The starting design was an antibody Fv set against the helices of a DUF4298 domain-containing protein from Tissierellia, and against a loop between them. All structures and outcomes described here were computed, and none has been tested experimentally.

Target: MSDARERMEKAKETYAEVVKDNEQLRTTVSFLREAAARLEPLAQYYFEEWLEDLTDLEETEYENEIMNEDAIYTEIADQYELMKQILLIAAKYINDERSY

Starting design: VH: EVQLQESGPSLVKPSQTLSLTCSVTGDSLRRRFWSWIRKFPGNKLEYMGYISYDGSTNYHPSLKSRISITRDTSKNQYYLQLNSVTTEDTATYYCASGLNLVWGAGTTVTVSS VL: DIVLTQSPATLSVTPGDSVSLSCRASQSVMRFLHWYQQKSHESPRLLIKYASVSVSGIPSRFSGSGSGTDFTLSINSVETEDFGMYFCQQLLFRPFTFGGGTKLEIK

Predicted starting complex, target first:
């Protein structure tokens, strides 16, 4: 009787945390879509225009944090790697392999 | 217009250090990757590494223990050192600007006793 | 390391033919792929950057397409000056790697 009550109360506490986790997961799904959508025009700029603009600005006083080959490139590469990690986590979950 | 020119010895003995210079004209070293690439007999290309605008370097893992890429921005030059060479290091060595958008003419280095 | 597989290894054509050269990556490299031409006794020349972006001074008969793992260099109406080696290079994952090349030769 007390063991059953204690088990149920512990499960209720875990339930509350899972409800919070699911709220965060819904937000995370939206964020992943938004982050990918924001990166797309930046990547297009890097592929198509960035080098020409860098060349035009190199002899001027203008300076910013993306006037080097590492800045935009690194974020594109990092997001791709992070998306691969997210995919692996989700794939393991769906396959009932929840130990990471 | 960016132009790159490699210079250094054409013959190096095994166990010695290969040292090459890339002289850059028409651009500044400050904003781009500056790379060393080599082409082996048989047309295989290998990206050896680069030095970035801030002086940081990235090397091919198989070369990391014996490669060094450095620069002298006042001379607009950057350098390759490859220690402990063997006959397997015989190749044509290229310098290249940016993400390999412009290449030097190349210099052939033979490692032989 | 990312492996780039170029096919065919040799492509024999008559001037005026249109051809396609293939480069396949062992995993996605997005659009971080360059195409180079290397003629005998010359340094590599950049033809196409970032899979499909035109390079100033390169004839318009050269074009690139693809993204991810499958890339194509197309040459419309091959000219005699186009014979030589063609390489692809990926620039997303370190170490950066090259394909084994396709030799374009006269039939």

Numbering is sequential along each chain rather than by an antibody scheme. Binder residues carry HC (heavy chain) or LC (light chain), and unprefixed residues belong to the target.

The heavy chain faced an acidic region. HC R31 lay against L54, E58 and M67 and formed a salt bridge with E63. The backbones of HC R31, HC F33 and HC L99 hydrogen-bonded to E69, while CDR-H2 met N68 and D70. The light chain covered a more aromatic surface: LC F32 rested against F47, Y73 and I76, LC Y50 against Y46 and F47, and LC M30 and LC F93 against Y80. LC R31 reached Q44 and E48.

Each step mutated the incumbent, the best design up to then, and was compared with it.

## Step 1: HC 100 and 101

As a result of HC N100→P and HC L101→S, much predicted affinity was lost. In CDR-H3, HC N100 had made no consistent contact and HC L101 had only grazed L51, yet the variant could not be placed reliably. Such sparse contacts do not explain the loss, though proline may have distorted the loop.

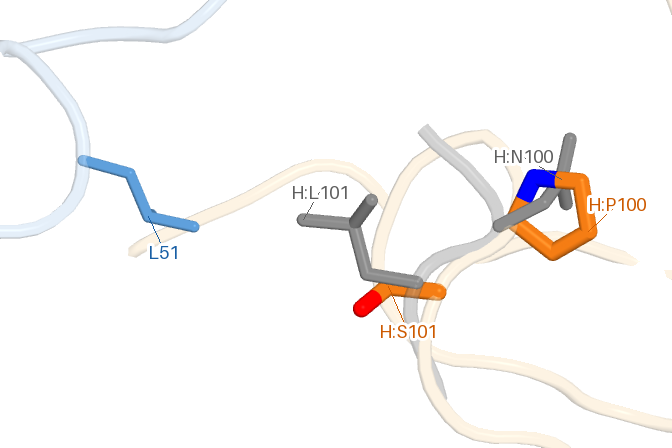
HC N100→P and HC L101→S near L51, overlaid on the earlier pose, with old side chains gray, new ones orange and target residues blue. The close-ups each come from a single predicted structure, whose polar contacts are dashed; a bond that most other predictions lack is treated as absent in the text.

## Step 2: HC 53 and LC 31

HC Y53→H with LC R31→N on the target: a probable wash in the prediction. The CDR-H2 histidine kept the tyrosine's contacts with N68 and D70 and added a hydrogen bond to D70. The shorter asparagine in CDR-L1 still touched F47 but lost the bonds to Q44 and E48. Gain and loss may have cancelled, and the starting design remained the incumbent.

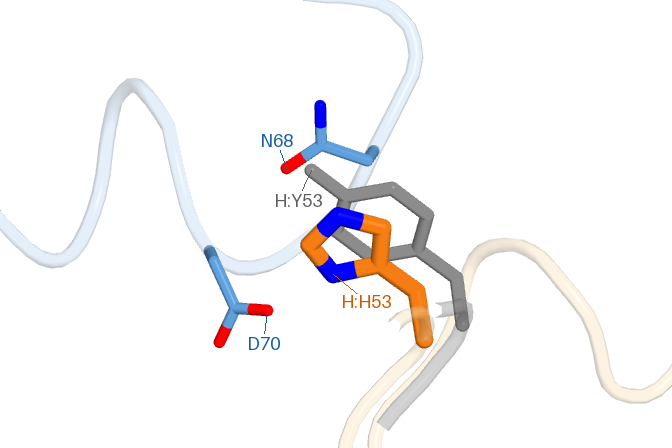
HC Y53→H beside N68 and D70.

## Step 3: HC 98 and 99

HC G98→Y and HC L99→F made predicted binding much weaker. HC G98 had skimmed E69, and HC L99 had bonded to it through the backbone. No trustworthy pose emerged for the variant, perhaps because the added rings crowded CDR-H3 where it approached that glutamate.

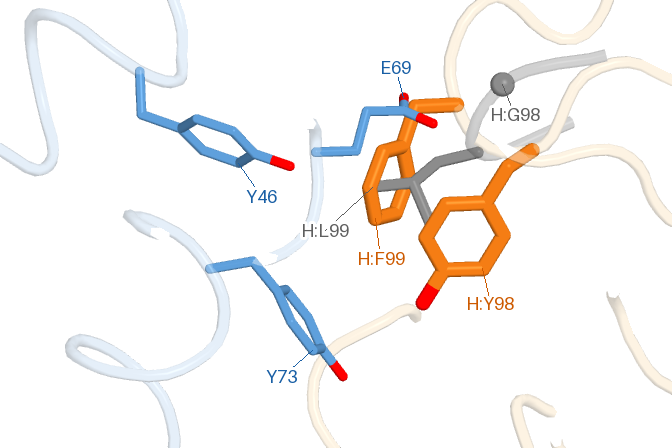
HC G98→Y and HC L99→F, overlaid on the earlier pose, near Y46, E69 and Y73.

## Step 4: LC 32 and 50

With LC F32→Y and LC Y50→H, predicted affinity fell. The original rings, in CDR-L1 and CDR-L2, had together covered Y46, F47, Y73 and I76. Both replacements were more polar, which may suit this hydrophobic patch poorly, but the variant's placement was too uncertain to read new contacts from.

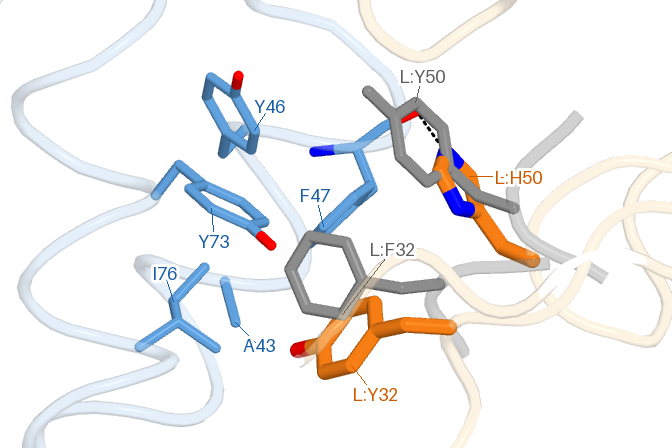
LC F32→Y and LC Y50→H with Y46, F47, Y73 and I76.

## Step 5: HC 53 and LC 28

For HC Y53→S with LC S28→P, the prediction was a probable improvement. The small serine traded the tyrosine's packing for side-chain and backbone hydrogen bonds to D70. In CDR-L1, LC P28 made a backbone hydrogen bond to Y80, which the serine had merely brushed. HC R32 also gained contact with L51 and L54 and a salt bridge to E69, suggesting that the heavy chain had settled more closely. Neither mutation could be credited alone, and both entered the incumbent.

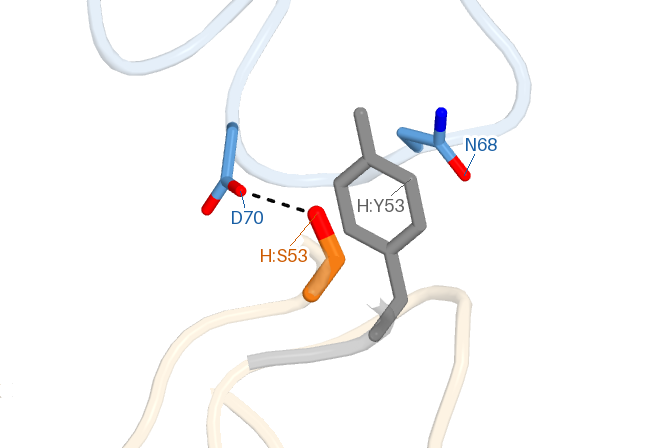
HC Y53→S beside N68 and D70.

## Step 6: HC 31, LC 28 and LC 94

HC R31→Y, LC P28→S and LC R94→P left predicted binding about the same. The CDR-H1 tyrosine kept L54 and M67, added E58, and replaced the E63 salt bridge with a hydrogen bond. LC 94 stayed marginal to Y73. Meanwhile, the backbone bonds from LC 28 to Y80 and from LC L91 to Y73 disappeared, as did the LC R31 salt bridge with E48, possibly offsetting any gain. The step 5 design stayed in place.

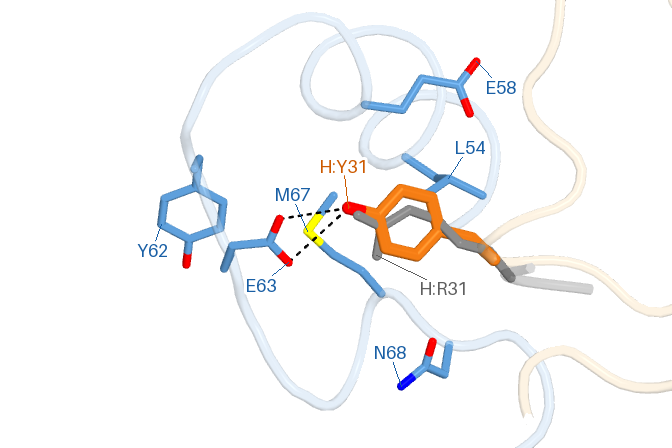
HC R31→Y among L54, E58, E63 and M67.

## Step 7: HC 33, HC 52 and LC 49

As a result of HC F33→Y, HC S52→N and LC K49→H, predicted affinity dropped sharply. HC Y33 kept the backbone bond to E69 but no longer lay against Y73, and HC N52 remained peripheral to D70. The framework histidine gained packing and a hydrogen bond at F47. However, LC R31 left Q44 and F47 for E40, and LC M30 left I76, so the new contacts may have come at the price of displacing CDR-L1.

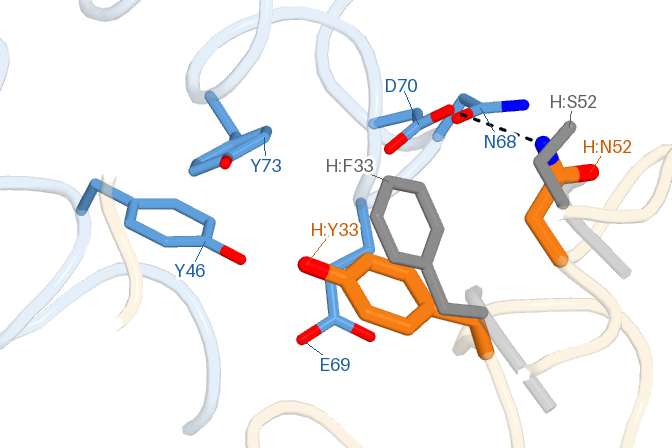
HC F33→Y and HC S52→N near E69, D70 and Y73.

## Step 8: LC 30 and 91

LC M30→L with LC L91→S on the target: a probable improvement, as modelled. The leucine kept Y80 but gave up I76, and the CDR-L3 serine lost the backbone bond to Y73. LC P28 also lost its bond to Y80, while HC R32 exchanged L54 for W50. These changes, mostly losses, do not account for the better result. Both mutations joined the incumbent.

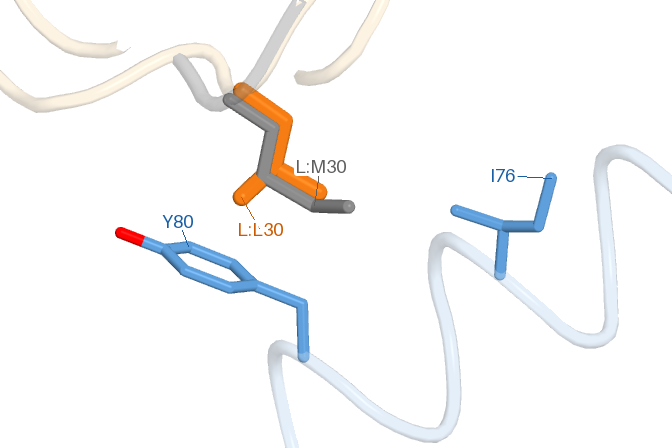
LC M30→L beside I76 and Y80.

## Step 9: HC 31, HC 34 and LC 94

HC R31→Y, HC W34→Q and LC R94→P made predicted binding stronger. The tyrosine again spread across L54, E58 and M67 and hydrogen-bonded to E63. HC 34 had no lasting target contact before or after, and LC 94 still only grazed Y73. Elsewhere, HC R32 returned from W50 to L54, LC F32 gained Y46, and LC F93 gained E81.

Two of these mutations had been part of the neutral step 6, so the difference could reflect HC Q34, the retained LC P28 or the step 8 background. All three were carried forward.

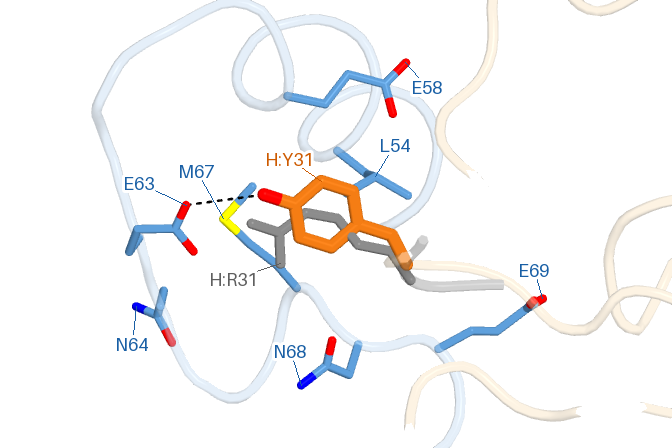
HC R31→Y with L54, E58, E63, M67 and E69.

## Step 10: HC 31, LC 28 and LC 91

With the reversions HC Y31→R, LC P28→S and LC S91→L, predicted affinity was lost. Arginine recovered the E63 salt bridge but gave up L54 and E58, and neighbouring HC R32 lost L51 and L54. Both light-chain positions stayed at the fringe, although LC R31 lost its bridge to E48. Covering the leucines may matter more here than pairing charges with E63. The step 9 design remained the incumbent.

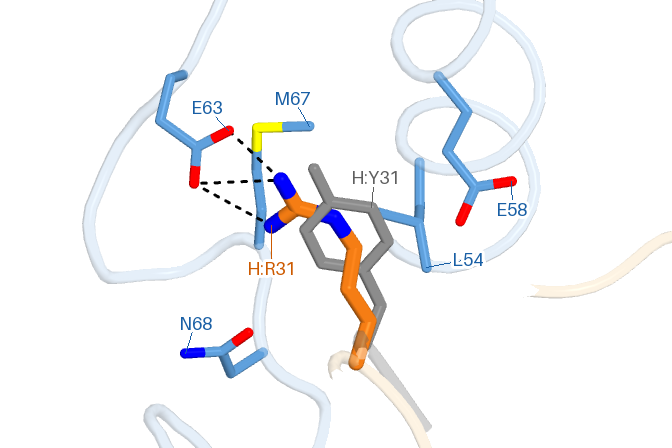
HC Y31→R near L54, E58, E63 and M67.

## Step 11: HC 27, HC 28 and LC 32

For HC D27→Y, HC S28→Y and LC F32→R, the prediction was a probable, and large, impairment. HC D27 had sat near the like-charged E58, and HC S28 had made no regular contact. LC F32 had occupied the patch formed by Y46, F47, Y73 and I76. The variant had no dependable pose. Putting a charge into that patch was a plausible cause, though the tyrosines could also have contributed.

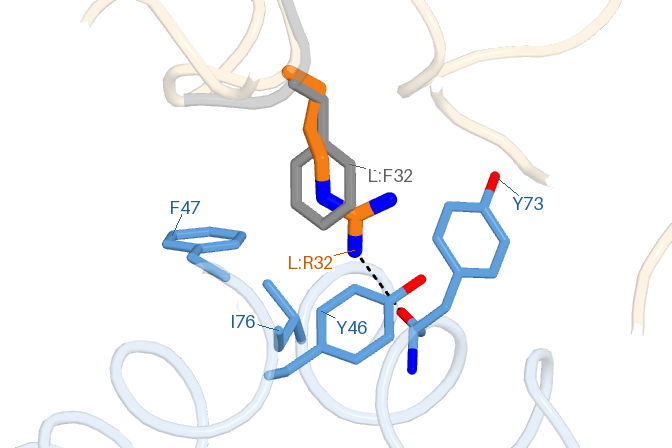
LC F32→R with Y46, F47, Y73 and I76.

## Step 12: LC 32 and 50

LC F32→W and LC Y50→F made modelled binding weaker. Both new rings touched the same residues as their predecessors, but LC R31 switched from E48 to E40 and LC F93 lost E81. A bulkier indole or a missing hydroxyl may have nudged the light chain, so aromatic character alone seemed insufficient.

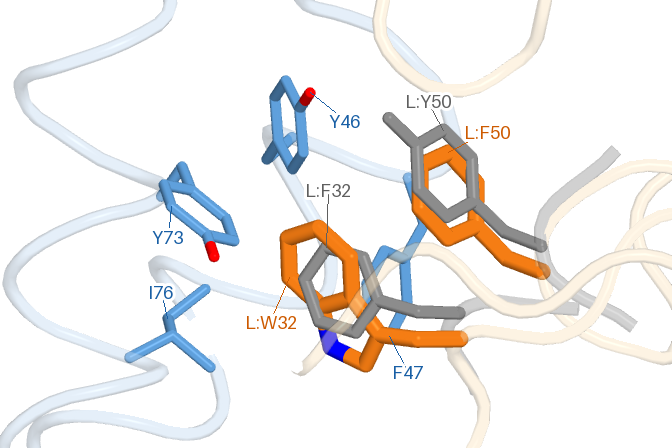
LC F32→W and LC Y50→F against Y46, F47, Y73 and I76.

## Step 13: HC 31 and LC 93

As a result of HC Y31→D and LC F93→W, a great deal of predicted affinity was lost. The aspartate dropped the tyrosine's contacts and made only a backbone bond to N68, while the CDR-L3 tryptophan let go of Y80 and E81. The pose shifted, taking HC R32 from L51 and L54 toward D70. A short acid probably could not cover the hydrophobic residues and would be repelled by E58 and E63, although the tryptophan's share is unknown.

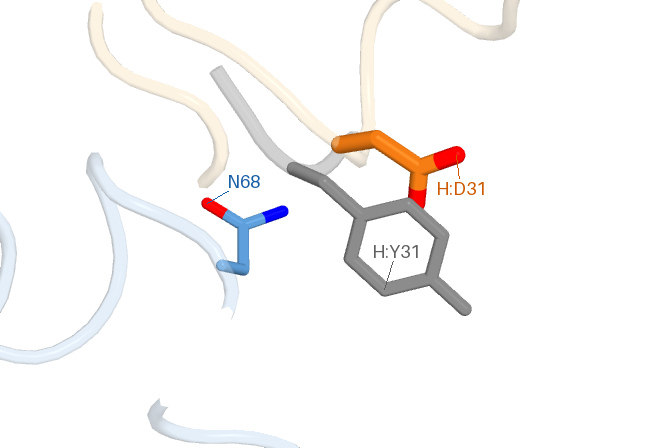
HC Y31→D near N68, with the old binder overlaid on the new pose.

## Step 14: HC 99 and LC 30

HC L99→M with LC L30→I on the target: a probable wash by prediction. Methionine preserved the backbone bond to E69 and the packing against E69 and Y73, and isoleucine still met Y80. Both sites appeared to tolerate a similarly sized nonpolar side chain. The incumbent was unchanged.

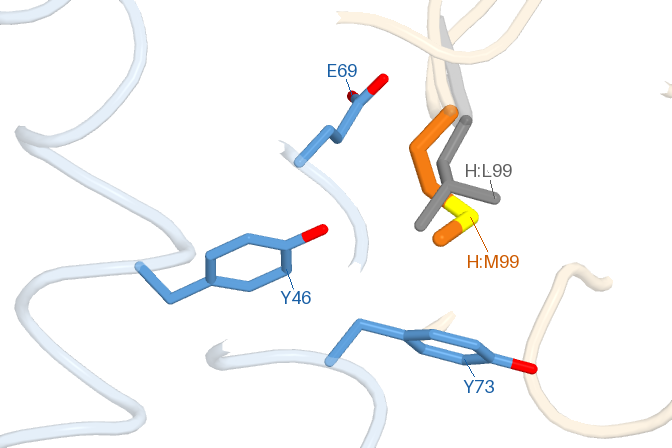
HC L99→M near Y46, E69 and Y73.

## Step 15: HC 54 and LC 28

HC D54→S and LC P28→S made predicted binding far weaker. Removing the aspartate near D70 might have relieved repulsion, but the Fv adopted a different pose, with HC S54 bonding to D78 and LC S28 away from Y80. The earlier contacts offer little explanation for so large a move.

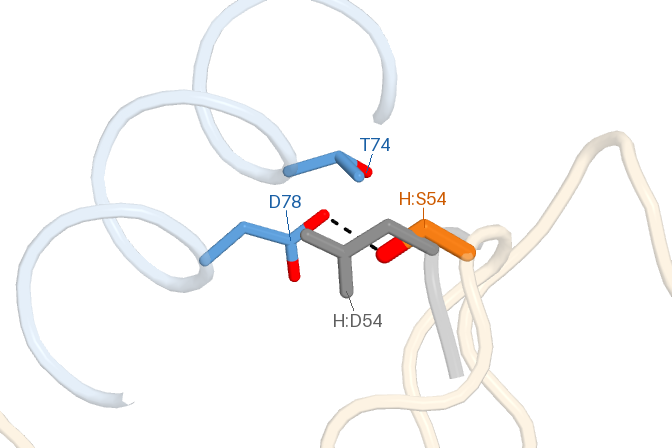
HC D54→S near T74 and D78, with the old binder overlaid on the new pose.

## Step 16: HC 32, HC 100 and LC 32

With HC R32→K, HC N100→R and LC F32→M, predicted affinity fell steeply. Lysine kept the positive charge but lost the E69 salt bridge and the L51 contact, which HC R100 took up. Methionine held F47 and Y73 but not Y46 or I76. Both chains seemed to suffer from losing a broad, flat group, guanidinium in one and a ring in the other.

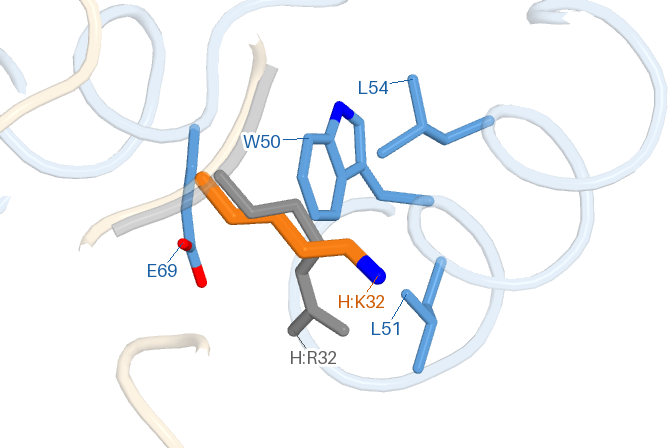
HC R32→K with W50, L51, L54 and E69.

## Step 17: LC 32, 92 and 96

For LC F32→Y, LC L92→M and LC F96→V, the model pointed to a probable, severe impairment. The tyrosine kept the phenylalanine's partners, and the methionine kept Y73 and A77 while adding Y80. The valine lost a faint contact with Y73. Despite new hydrogen bonds to Y46 and Y73, LC R31 lost its bonds to Q44 and E48. Losing those had accompanied a neutral result in step 2, so the contacts explain this drop only in part.

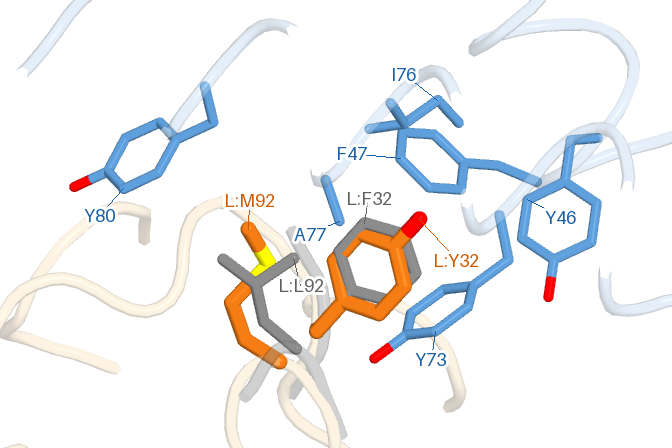
LC F32→Y and LC L92→M near F47, Y73, I76, A77 and Y80.

## Step 18: HC 31, HC 54 and LC 93

HC Y31→F, HC D54→N and LC F93→Y made predicted binding essentially no different. Phenylalanine retained the packing at L54, E58 and M67 without the E63 hydrogen bond, suggesting that the ring mattered more than its hydroxyl. HC N54 removed a like charge and bonded to D70 through its backbone, and LC Y93 added hydrogen bonds to E81 and K84. The extra polar contacts brought no net gain, perhaps because they only replaced bonds to water.

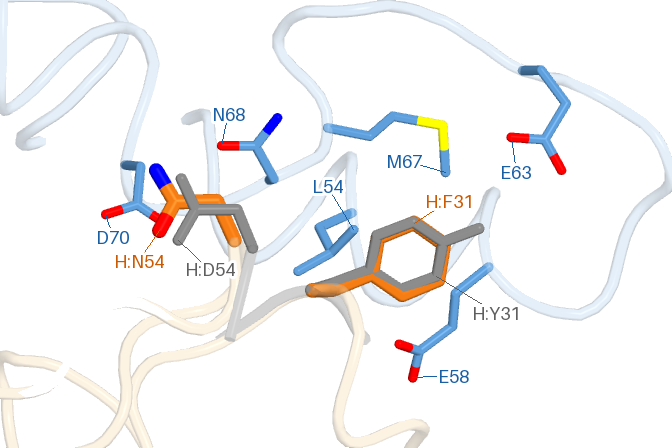
HC Y31→F and HC D54→N with L54, E58, E63, M67 and D70.

## What the target wants

The best design overall came from step 9. It had a confidently modelled interface and was predicted to bind far better than the start. It carried HC R31→Y, HC W34→Q, HC Y53→S, LC S28→P, LC M30→L, LC L91→S and LC R94→P.

Final design: VH: EVQLQESGPSLVKPSQTLSLTCSVTGDSLRYRFQSWIRKFPGNKLEYMGYISSDGSTNYHPSLKSRISITRDTSKNQYYLQLNSVTTEDTATYYCASGLNLVWGAGTTVTVSS VL: DIVLTQSPATLSVTPGDSVSLSCRASQPVLRFLHWYQQKSHESPRLLIKYASVSVSGIPSRFSGSGSGTDFTLSINSVETEDFGMYFCQQSLFPPFTFGGGTKLEIK

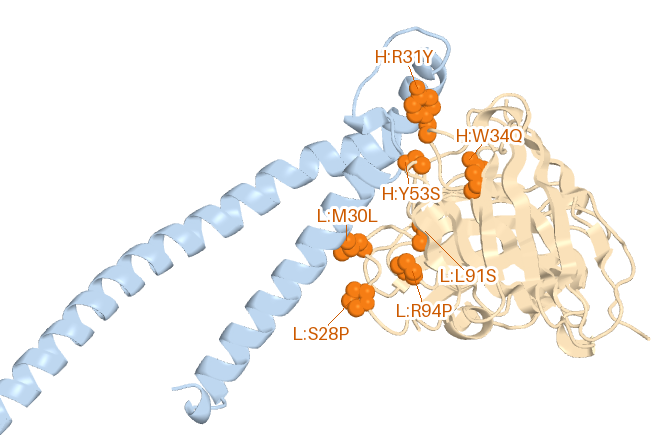
The final complex, with the target pale blue, the binder pale orange and side chains that differ from the start as orange spheres.

Mutations always came in groups, so preferences at single positions are inferences. On the heavy chain, the predictions favor tyrosine or phenylalanine at HC 31 over L54, E58 and M67, and arginine at HC 32 to span L51 and L54 and pair with E69. They also favor keeping the backbone bonds to E69, with phenylalanine at HC 33 and leucine or methionine at HC 99, and a small hydrogen-bond donor at HC 53 for D70.

On the light chain, they favor LC F32 and LC Y50 on the patch around Y46, F47, Y73 and I76, with LC R31 reaching Q44 and E48 and LC L92 at Y73 and A77. Y80 suits leucine or isoleucine at LC 30 and phenylalanine or tyrosine at LC 93. LC P28 is worth keeping, since no variant that reverted it improved.

The predictions argue against replacing LC F32, as every variant that did so fared worse. They also discourage an acid at HC 31, tryptophan at LC 93, and added bulk or proline in CDR-H3. Extra hydrogen bonds were a poor guide by themselves, and the favored designs kept both the heavy chain's grip around E69 and the light chain's cover of the aromatic patch.